# Binding a strand and its neighbouring helices on a phenylacetic acid degradation-related protein

An aspartate stands out among the otherwise uncharged helical residues of this binding site, which also takes in an adjacent β-strand. The target is a phenylacetic acid degradation-related protein from Roseobacteraceae.

Target sequence: MAEGESKVVSGNKYVAIAQGFMGSLPQARALGLQVLDVGQGMAQMRLPYAARLVADADTGVLHNGAIATLIDTCCGVAAVSHPALGQVTATLDLRLDYLRAATAGQDITVTARVLRVERSVAFVQAQAFDADGDNPVVTATAVFTAVATPAAKGA

Starting minibinder, 65 residues: GPFPERFRIRIRNVPRVEGGRPLVDLTITVTDLDTGEVRRADTTYDVREIPPGFAFDEAVFEFLP

A model of the two together, with the target as the first chain:
């Protein structure tokens, strides 16, 4: 591209697999979540704007819970896609900072990246944007576990 | 009071075993990013009875408008 930026080469296979998996998740299906890209430890997803997802009819602002589900799902896909993990069994910690209201009428796009894998624990960072790519609506960090680790005692 | 416009929600799951039961201590906090006011809820669930995804969904619906 003209920008010269490196990008994750979209593997239609992994995007299609992740998108198919969205159909098996009732909340992801209900929200119409779309998978845009899946890489090694990376995922990008979209929540399409829909009037049925609006929390405040006067402002047209999307429900905060819909955005939370988008981010949690995207972080999980990113974690599962990381070569050092292969699977995810639980979310140990999820922090979402809601920094501003999303703009009415605009889709929300989230990118999640695994920052580090230690044993079977993945540390994930994500950001969600509307059309203003300079000012996140939500920033997030998450911690996932893949298998019975010391933190997942009782397995 | 009214729900803050700028806020942090944090959901933490701390696994433990008690009497052979695989339990998770769930902590939910909401922090108003302008005032620093914090609201907190704690609960404990058995992983065999309540899958972790259900706990996250309940927290989202309980604490977010």
């Amino acid at each position: 591209m003209a920008e010269g930026e490196s990008k994750v080469v979209s593997g239609n296979k992994y995007v299609a697999i992740a998108q198919g998996f969205m159909g098996s998740l009732p909340q992801a299906r209900a929200l119409g979540l779309q998978v845009l890209d899946v890489g090694q430890g990376m995922a990008q997803m979209r929540l399409p704007y829909a009037a049925r997802l609006v929390a405040d009819a006067d402002t047209g602002v999307l429900h905060n819970g819909a955005i939370a589900t988008l981010i949690d799902t995207c972080c999980g896909v990113a974690a599962v896609s990381h070569p050092a993990l292969g699977q995810v069994t639980a979310t140990l910690d999820l922090r979402l900072d809601y920094l501003r209201a999303a703009t009415a009428g605009q889709d929300i796009t989230v990118t999640a990246r695994v920052l580090r894998v230690e044993r079977s624990v993945a540390f994930v960072q994500a950001q969600a944007f509307d059309a203003d790519g300079d000012n996140p609506v939500v920033t997030a960090t998450a911690v996932f576990t893949a298998v019975a680790t010391p933190a997942a005692k009782g397995a | 009071g009214p729900f803050p416009e700028r806020f942090r929600i944090r959901i933490r799951n701390v696994p433990r075993v008690e009497g052979g039961r695989p339990l998770v201590d769930l902590t939910i906090t909401v922090t108003d990013l302008d005032t620093g006011e914090v609201r907190r809820a704690d609960t404990t669930y058995d992983v065999r009875e309540i899958p972790p995804g259900f706990a996250f969904d309940e927290a989202v619906f309980e604490f977010l408008p």

Every structure and outcome here is computed, reflecting a model's assessment of the interface rather than a measurement.

The binder's first strand pairs with the target strand from Leu92 to Tyr98, while its helix lies near the target's aspartate, Asp72. Throughout, mutated residues belong to the binder, and the partners they touch belong to the target.

## The paired strands and the helix beside them

The first mutant changes Arg8 to Val and Arg12 to Glu. These arginines form salt bridges with target Asp97 and Asp93, respectively. The mutant is predicted to bind much more weakly than the start. The model cannot place it reliably, but losing positive charge opposite an acidic stretch of strand is a plausible cause.

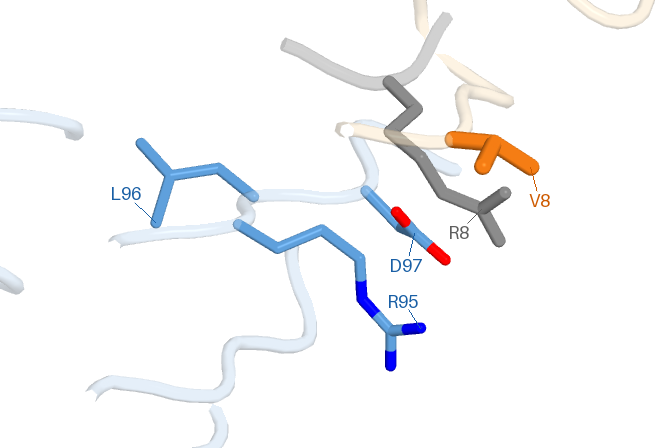
Arg8 to Val, overlaid on the earlier pose near target Arg95 and Asp97, with the old side chain gray, the new one orange and target residues blue. These views use one predicted model apiece and draw its polar contacts as dashes; the discussion ignores those that don't recur across predictions.

Next come Ile9 to Val and Asp57 to Thr. Strand residue Ile9 rests against target Leu96 and Tyr98, and helix residue Asp57 hydrogen-bonds to Gln27. The modelled interaction gets stronger, and both mutations are carried forward. Val9 keeps the old contacts, while Thr57 hydrogen-bonds to Thr69 and touches Asp72. Removing a negative charge near Asp72 may help, although this pair cannot establish that.

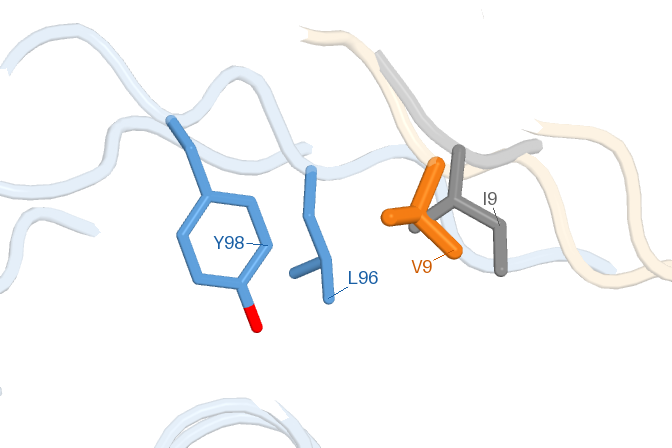
Ile9 to Val, beside target Leu96 and Tyr98.

Phe7 to Tyr is paired with Ala55 to Ser. On the strand, Phe7 lies against target Asn64 and Tyr98, whereas Ala55 in the helix has no lasting partner. Predicted binding is essentially unchanged, and neither mutation is kept. Tyr7 hydrogen-bonds to Asn64, but the binder shifts and its Thr57 loses packing against Thr69, so gains and losses may cancel.

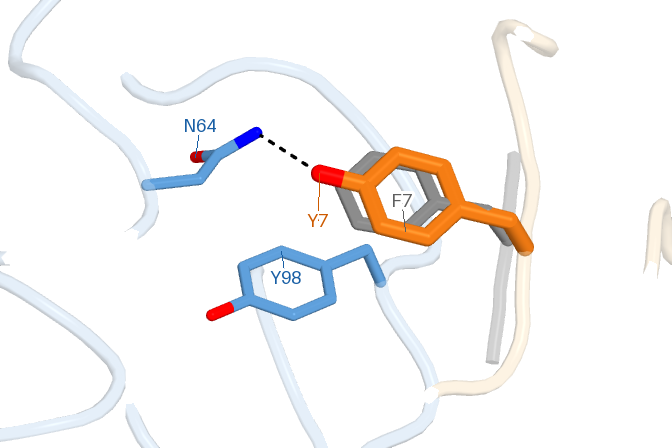
Phe7 to Tyr, beside target Asn64 and Tyr98.

Within the helix, the next mutant changes Gly53 to Tyr and Phe61 to Arg. Gly53 only grazes target Thr89, while Phe61 covers Leu31, His63, Gly65 and Ala66. The pair is predicted to be advantageous and becomes the best design so far. Tyr53 reaches Leu25 and Gln27 and hydrogen-bonds to Thr73, while Arg61 finds no steady partner. The surface gained may outweigh the surface given up.

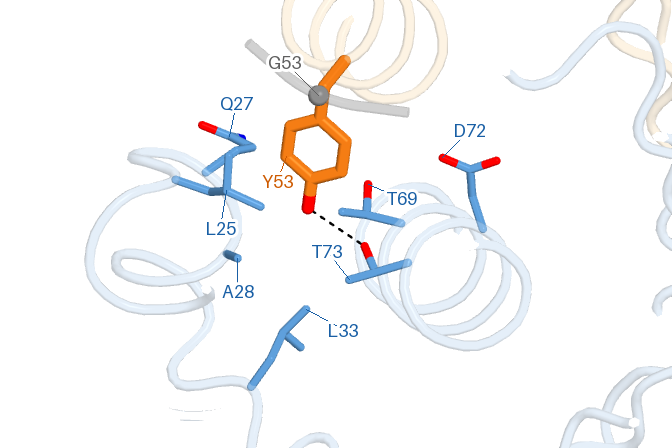
Gly53 to Tyr, with target residues including Leu25, Gln27 and Thr73.

## Around target Asp72 and Ala68

Leu23 to Lys accompanies Thr57 to Lys. Leu23, on the second strand, brushes target Pro150, and Thr57 sits against Gln27 and Thr69. This is a much poorer predicted binder. Lys57 gains a salt bridge to Asp72, but binder Tyr53 loses its hydrogen bond, and binder Phe56 and Val60 leave Ala68. The long lysine may unsettle its neighbours at a cost the charge pair cannot repay.

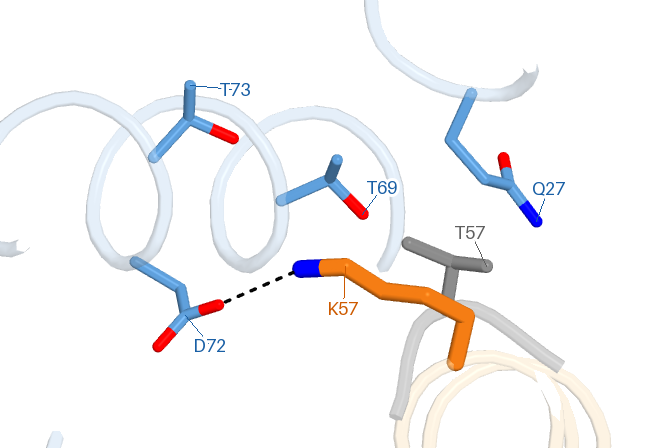
Thr57 to Lys, among target Gln27, Thr69, Asp72 and Thr73.

Phe7 to Tyr returns, now with Val60 to Tyr. Phe7 touches target Asn64 and Tyr98, and helix residue Val60 meets Gly65 and Ala68. The modelled interaction gets far weaker. Tyr7 again bonds to Asn64, while Tyr60 retains only Ala68. Since Tyr7 appears tolerated in an earlier pairing, excess bulk at position 60 is the likelier cause.

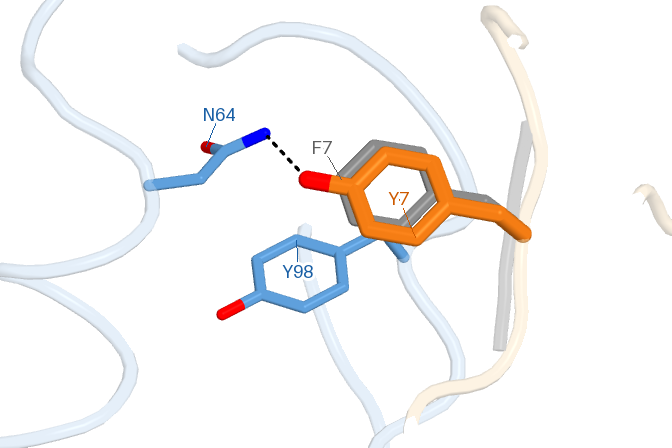
Phe7 to Tyr, shown with target Asn64 and Tyr98.

Another mutant combines Arg10 to Pro with Phe56 to Arg. Arg10 forms a salt bridge with target Asp93 and touches Arg95, while Phe56 extends from the helix to Ala68, Asp72 and Leu94. The combination is predicted to be severely damaging. Arg56 pairs with Asp72 and hydrogen-bonds to Thr91, but gives up the hydrophobic contacts. Pro10 loses the salt bridge, and proline generally fits strands poorly, so either mutation could be responsible.

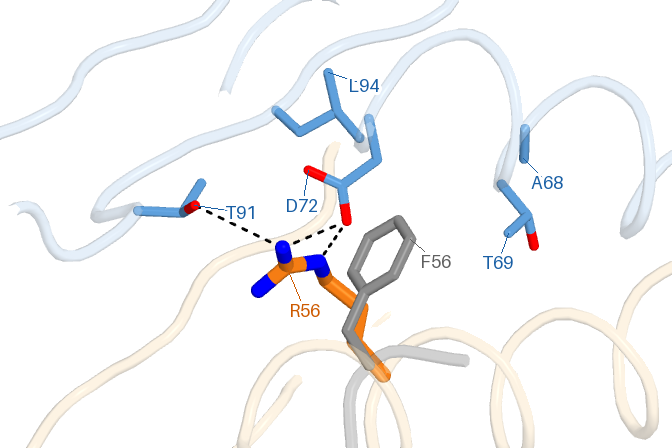
Phe56 to Arg, near target Ala68, Asp72, Thr91 and Leu94.

## The first strand and the patch around target His63

Arg8 to Pro is tested with Leu64 to Phe. Arg8 pairs with target Asp97 and lies along the like-charged Arg95; Leu64, in the binder's tail, touches target Asn64 and Gly65. Predicted binding is much weaker. No dependable arrangement of the complex emerges, though a distorted strand and a missing salt bridge are reasonable suspects.

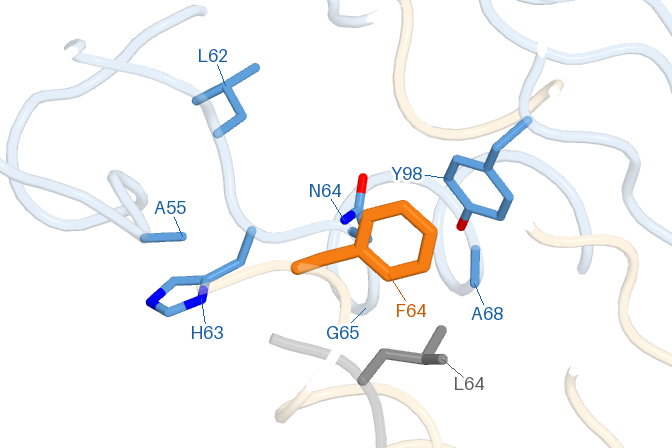
Leu64 to Phe, overlaid on the earlier pose near target Asn64, Gly65 and Tyr98.

The next mutations are Asn13 to Arg and Arg61 to Phe. Asn13 hydrogen-bonds to the target backbone at Thr91 and Leu92, and Arg61 has no regular contact. The modelled interaction stays about level, so the pair is not kept. Arg13 preserves those bonds and adds contact with Thr91, while Phe61 regains Leu31, His63, Gly65 and Ala66. The contacts do not explain the lack of a gain.

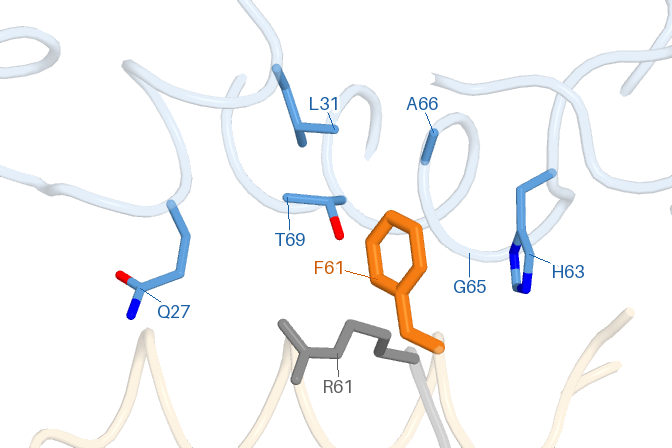
Arg61 to Phe, near target Leu31, His63, Gly65 and Ala66.

Arg8 to Asp comes with Pro65 to Tyr. Arg8 bridges to target Asp97, and the terminal Pro65 shares a backbone hydrogen bond with target Asn64. The mutant is predicted to bind far more weakly. Its placement is uncertain, but repulsion between Asp8 and Asp97 could contribute. Val, Pro and Asp at position 8 all remove the positive charge, though each arrives with another mutation.

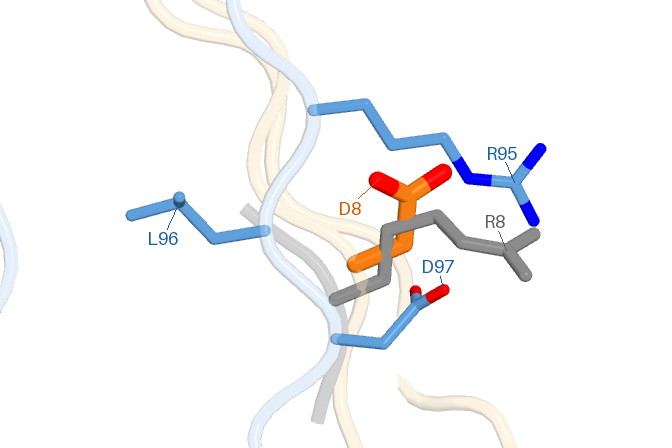
Arg8 to Asp, with target Arg95, Leu96 and Asp97.

## The aromatic contacts and their neighbours

Ala41 to Val is combined with Tyr53 to Ala. Ala41, on the third strand, makes no sustained contact, whereas Tyr53 engages target Leu25, Gln27 and Thr73. The result is a poorer predicted binder. Val41 also lacks a partner, and Ala53 merely skims Gln27, which points to the missing ring and hydroxyl.

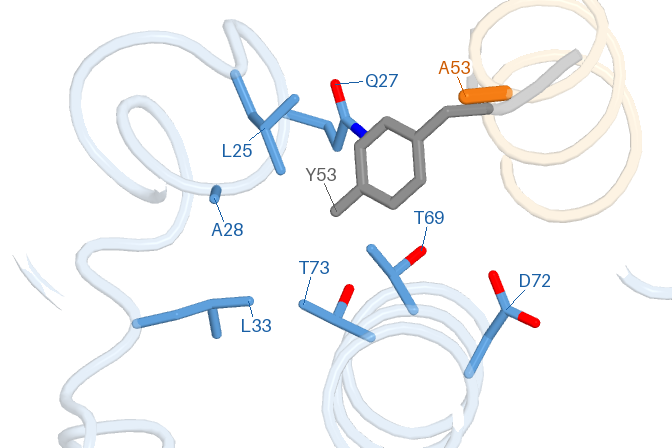
Tyr53 to Ala, near target Leu25, Gln27 and Thr73.

Now consider Phe7 to Pro with Leu64 to Phe. Both original residues touch target Asn64, with Phe7 also on Tyr98 and Leu64 on Gly65. The modelled interaction weakens sharply. Pro7 holds Tyr98 but loses Asn64, and Phe64 adds Tyr98. Binder Phe56 and Val60 leave Ala68, and binder Pro65 loses its backbone bond, suggesting a disturbance that spreads beyond the mutated positions.

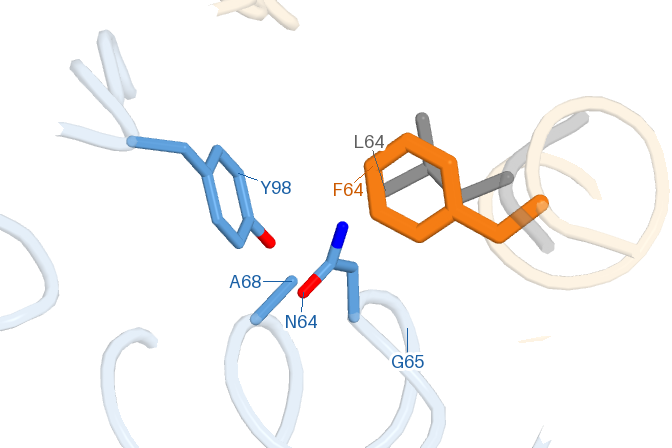
Leu64 to Phe, among target Asn64, Gly65, Ala68 and Tyr98.

Arg12 to Pro is joined by Phe56 to Tyr. Arg12 now has only glancing contact with target Leu92 and Asp93, while Phe56 rests on Ala68, Asp72 and Leu94. This pair is predicted to be highly damaging. The binder shifts, Pro12 and Tyr56 make only faint contacts, and binder Tyr53 loses Leu25 and Thr73. Either a proline in the strand or a poorly accommodated hydroxyl could cause this.

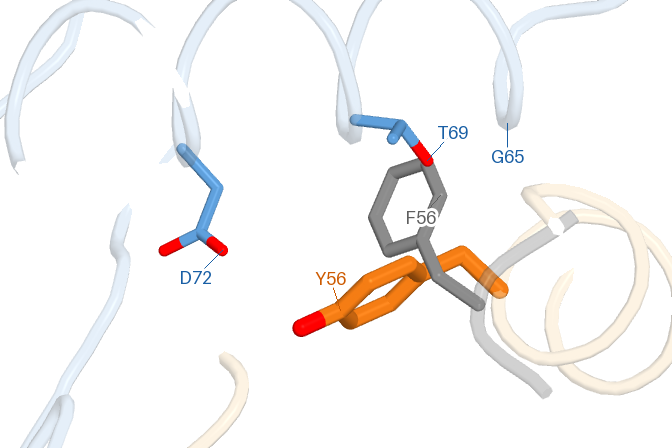
Phe56 to Tyr, with the old binder overlaid on the new pose near target Gly65, Thr69 and Asp72.

Arg6 to Lys changes a strand residue that lightly brushes target Tyr98 and Leu99. It is predicted to be tolerated, with no clear gain, and is not kept. Lys6 is equally peripheral and retains the charge, which probably explains why so little changes.

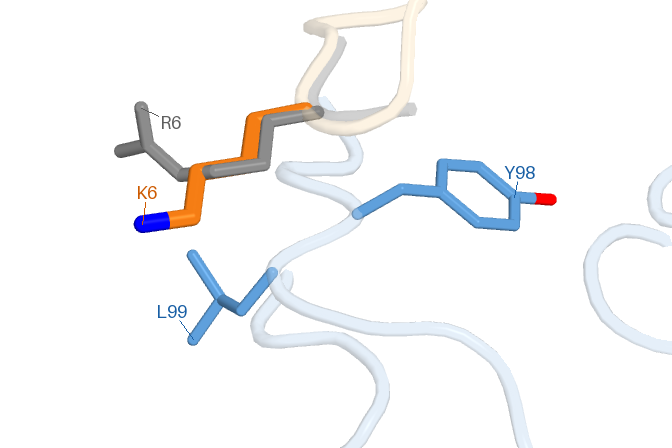
Arg6 to Lys, beside target Tyr98 and Leu99.

The following mutant carries Arg12 to Asn and Phe56 to Trp. Arg12 hardly reaches target Leu92 and Asp93, and Phe56 contacts Ala68, Asp72 and Leu94. It is predicted to bind more weakly. Asn12 gains hydrogen bonds to Leu92 and Asp93, but neither Trp56 nor binder Val60 holds Ala68. The larger ring may keep the helix from seating closely.

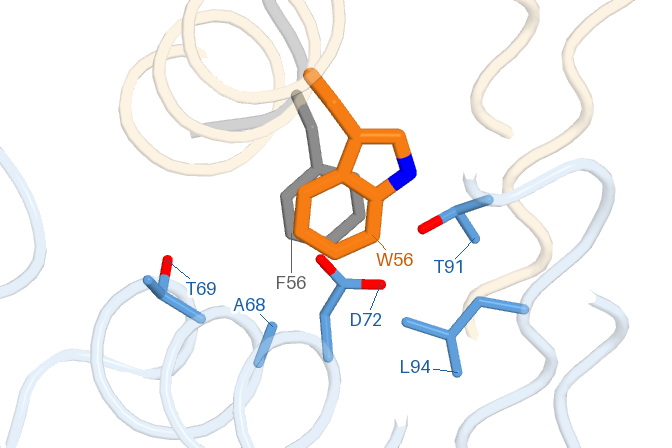
Phe56 to Trp, near target Ala68, Asp72 and Leu94.

## From the helix face to target Tyr98

Arg61 to Phe is now made alone, replacing a residue without a stable target partner. The mutant is predicted to bind more tightly and becomes the best design so far. Phe61 lies against His63, Gly65 and Ala66, and its backbone hydrogen-bonds to His63. A flat ring seems to suit this patch. By inference, Arg13 offsets this benefit in the earlier pairing, and Tyr53 delivers its gain despite Arg61.

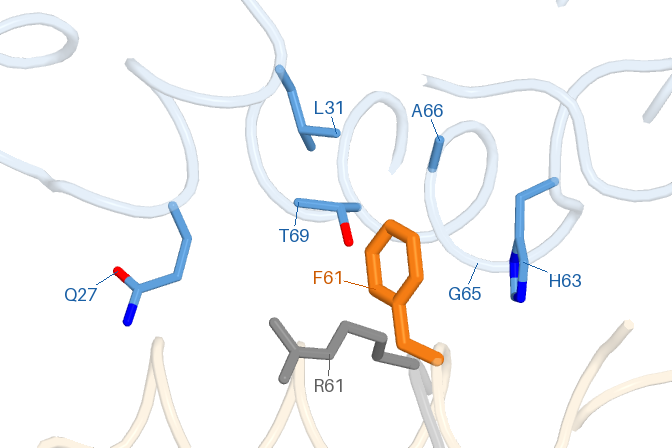
Arg61 to Phe, with target residues including His63, Gly65 and Ala66.

Thr57 to Asp restores the starting residue where threonine meets target Gln27 and Thr69. The modelled interaction becomes much weaker. The binder shifts, Asp57 only grazes Gly65, binder Tyr53 loses Leu25 and Thr73, and binder Phe56 leaves Asp72. Repulsion from Asp72 is a likely cause. Together with the lysine mutant, this suggests a preference for a compact, neutral side chain.

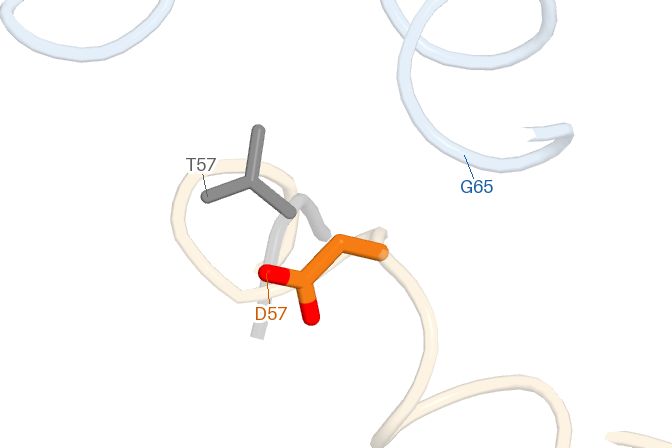
Thr57 to Asp, with the old binder overlaid on the new pose near target Gly65.

Phe7 to Asn is paired with Arg12 to Glu. Phe7 leans on target Asn64 and Tyr98, while Arg12 sits at the fringe of Leu92 and Asp93. The pair is predicted to be damaging. Asn7 keeps the backbone bond to Tyr98 but loses the ring's packing, and Glu12 remains marginal. Lost packing is a plausible reason, although negative charge near Asp93 may contribute.

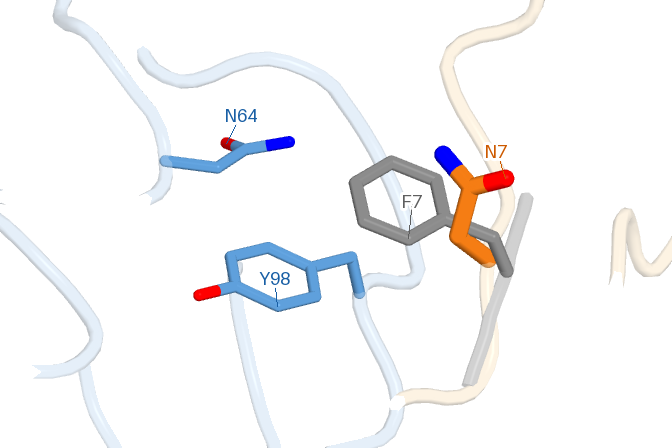
Phe7 to Asn, beside target Asn64 and Tyr98.

## The whole interface

The best design overall carries Ile9 to Val, Gly53 to Tyr and Asp57 to Thr, with Phe61 as at the start. It is predicted to bind far more tightly than the starting design.

Final sequence: GPFPERFRVRIRNVPRVEGGRPLVDLTITVTDLDTGEVRRADTTYDVREIPPYFAFTEAVFEFLP

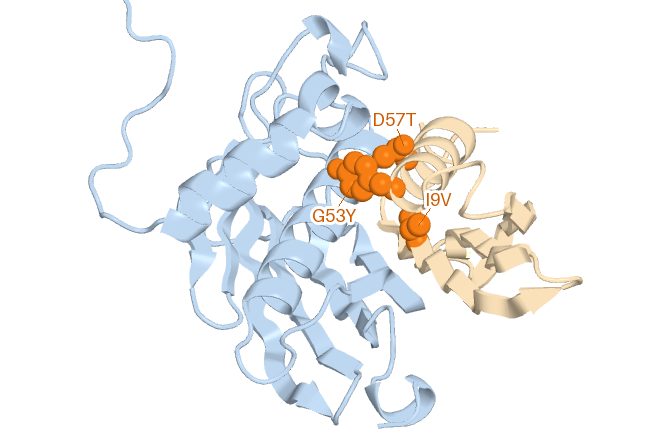
The final complex, with the target pale blue, the binder pale orange and side chains that differ from the start as orange spheres.

The predictions favor a binder strand whose backbone pairs with the target at positions 7, 9, 11 and 13. Along it, they favor an aromatic ring at 7, a branched hydrophobic residue at 9, and arginines at 8 and 10 facing target Asp97 and Asp93, though this evidence comes from paired mutations.

On the binder helix, they favor tyrosine at 53 to reach target Leu25 and Thr73, a small neutral threonine at 57, a compact valine at 60, and phenylalanines at 56 and 61. They argue against proline in the pairing strand, charge at 56, 57 or 61, and extra bulk at 56 or 60. A new salt bridge to target Asp72 does not appear to be worth the loss of the packing around it.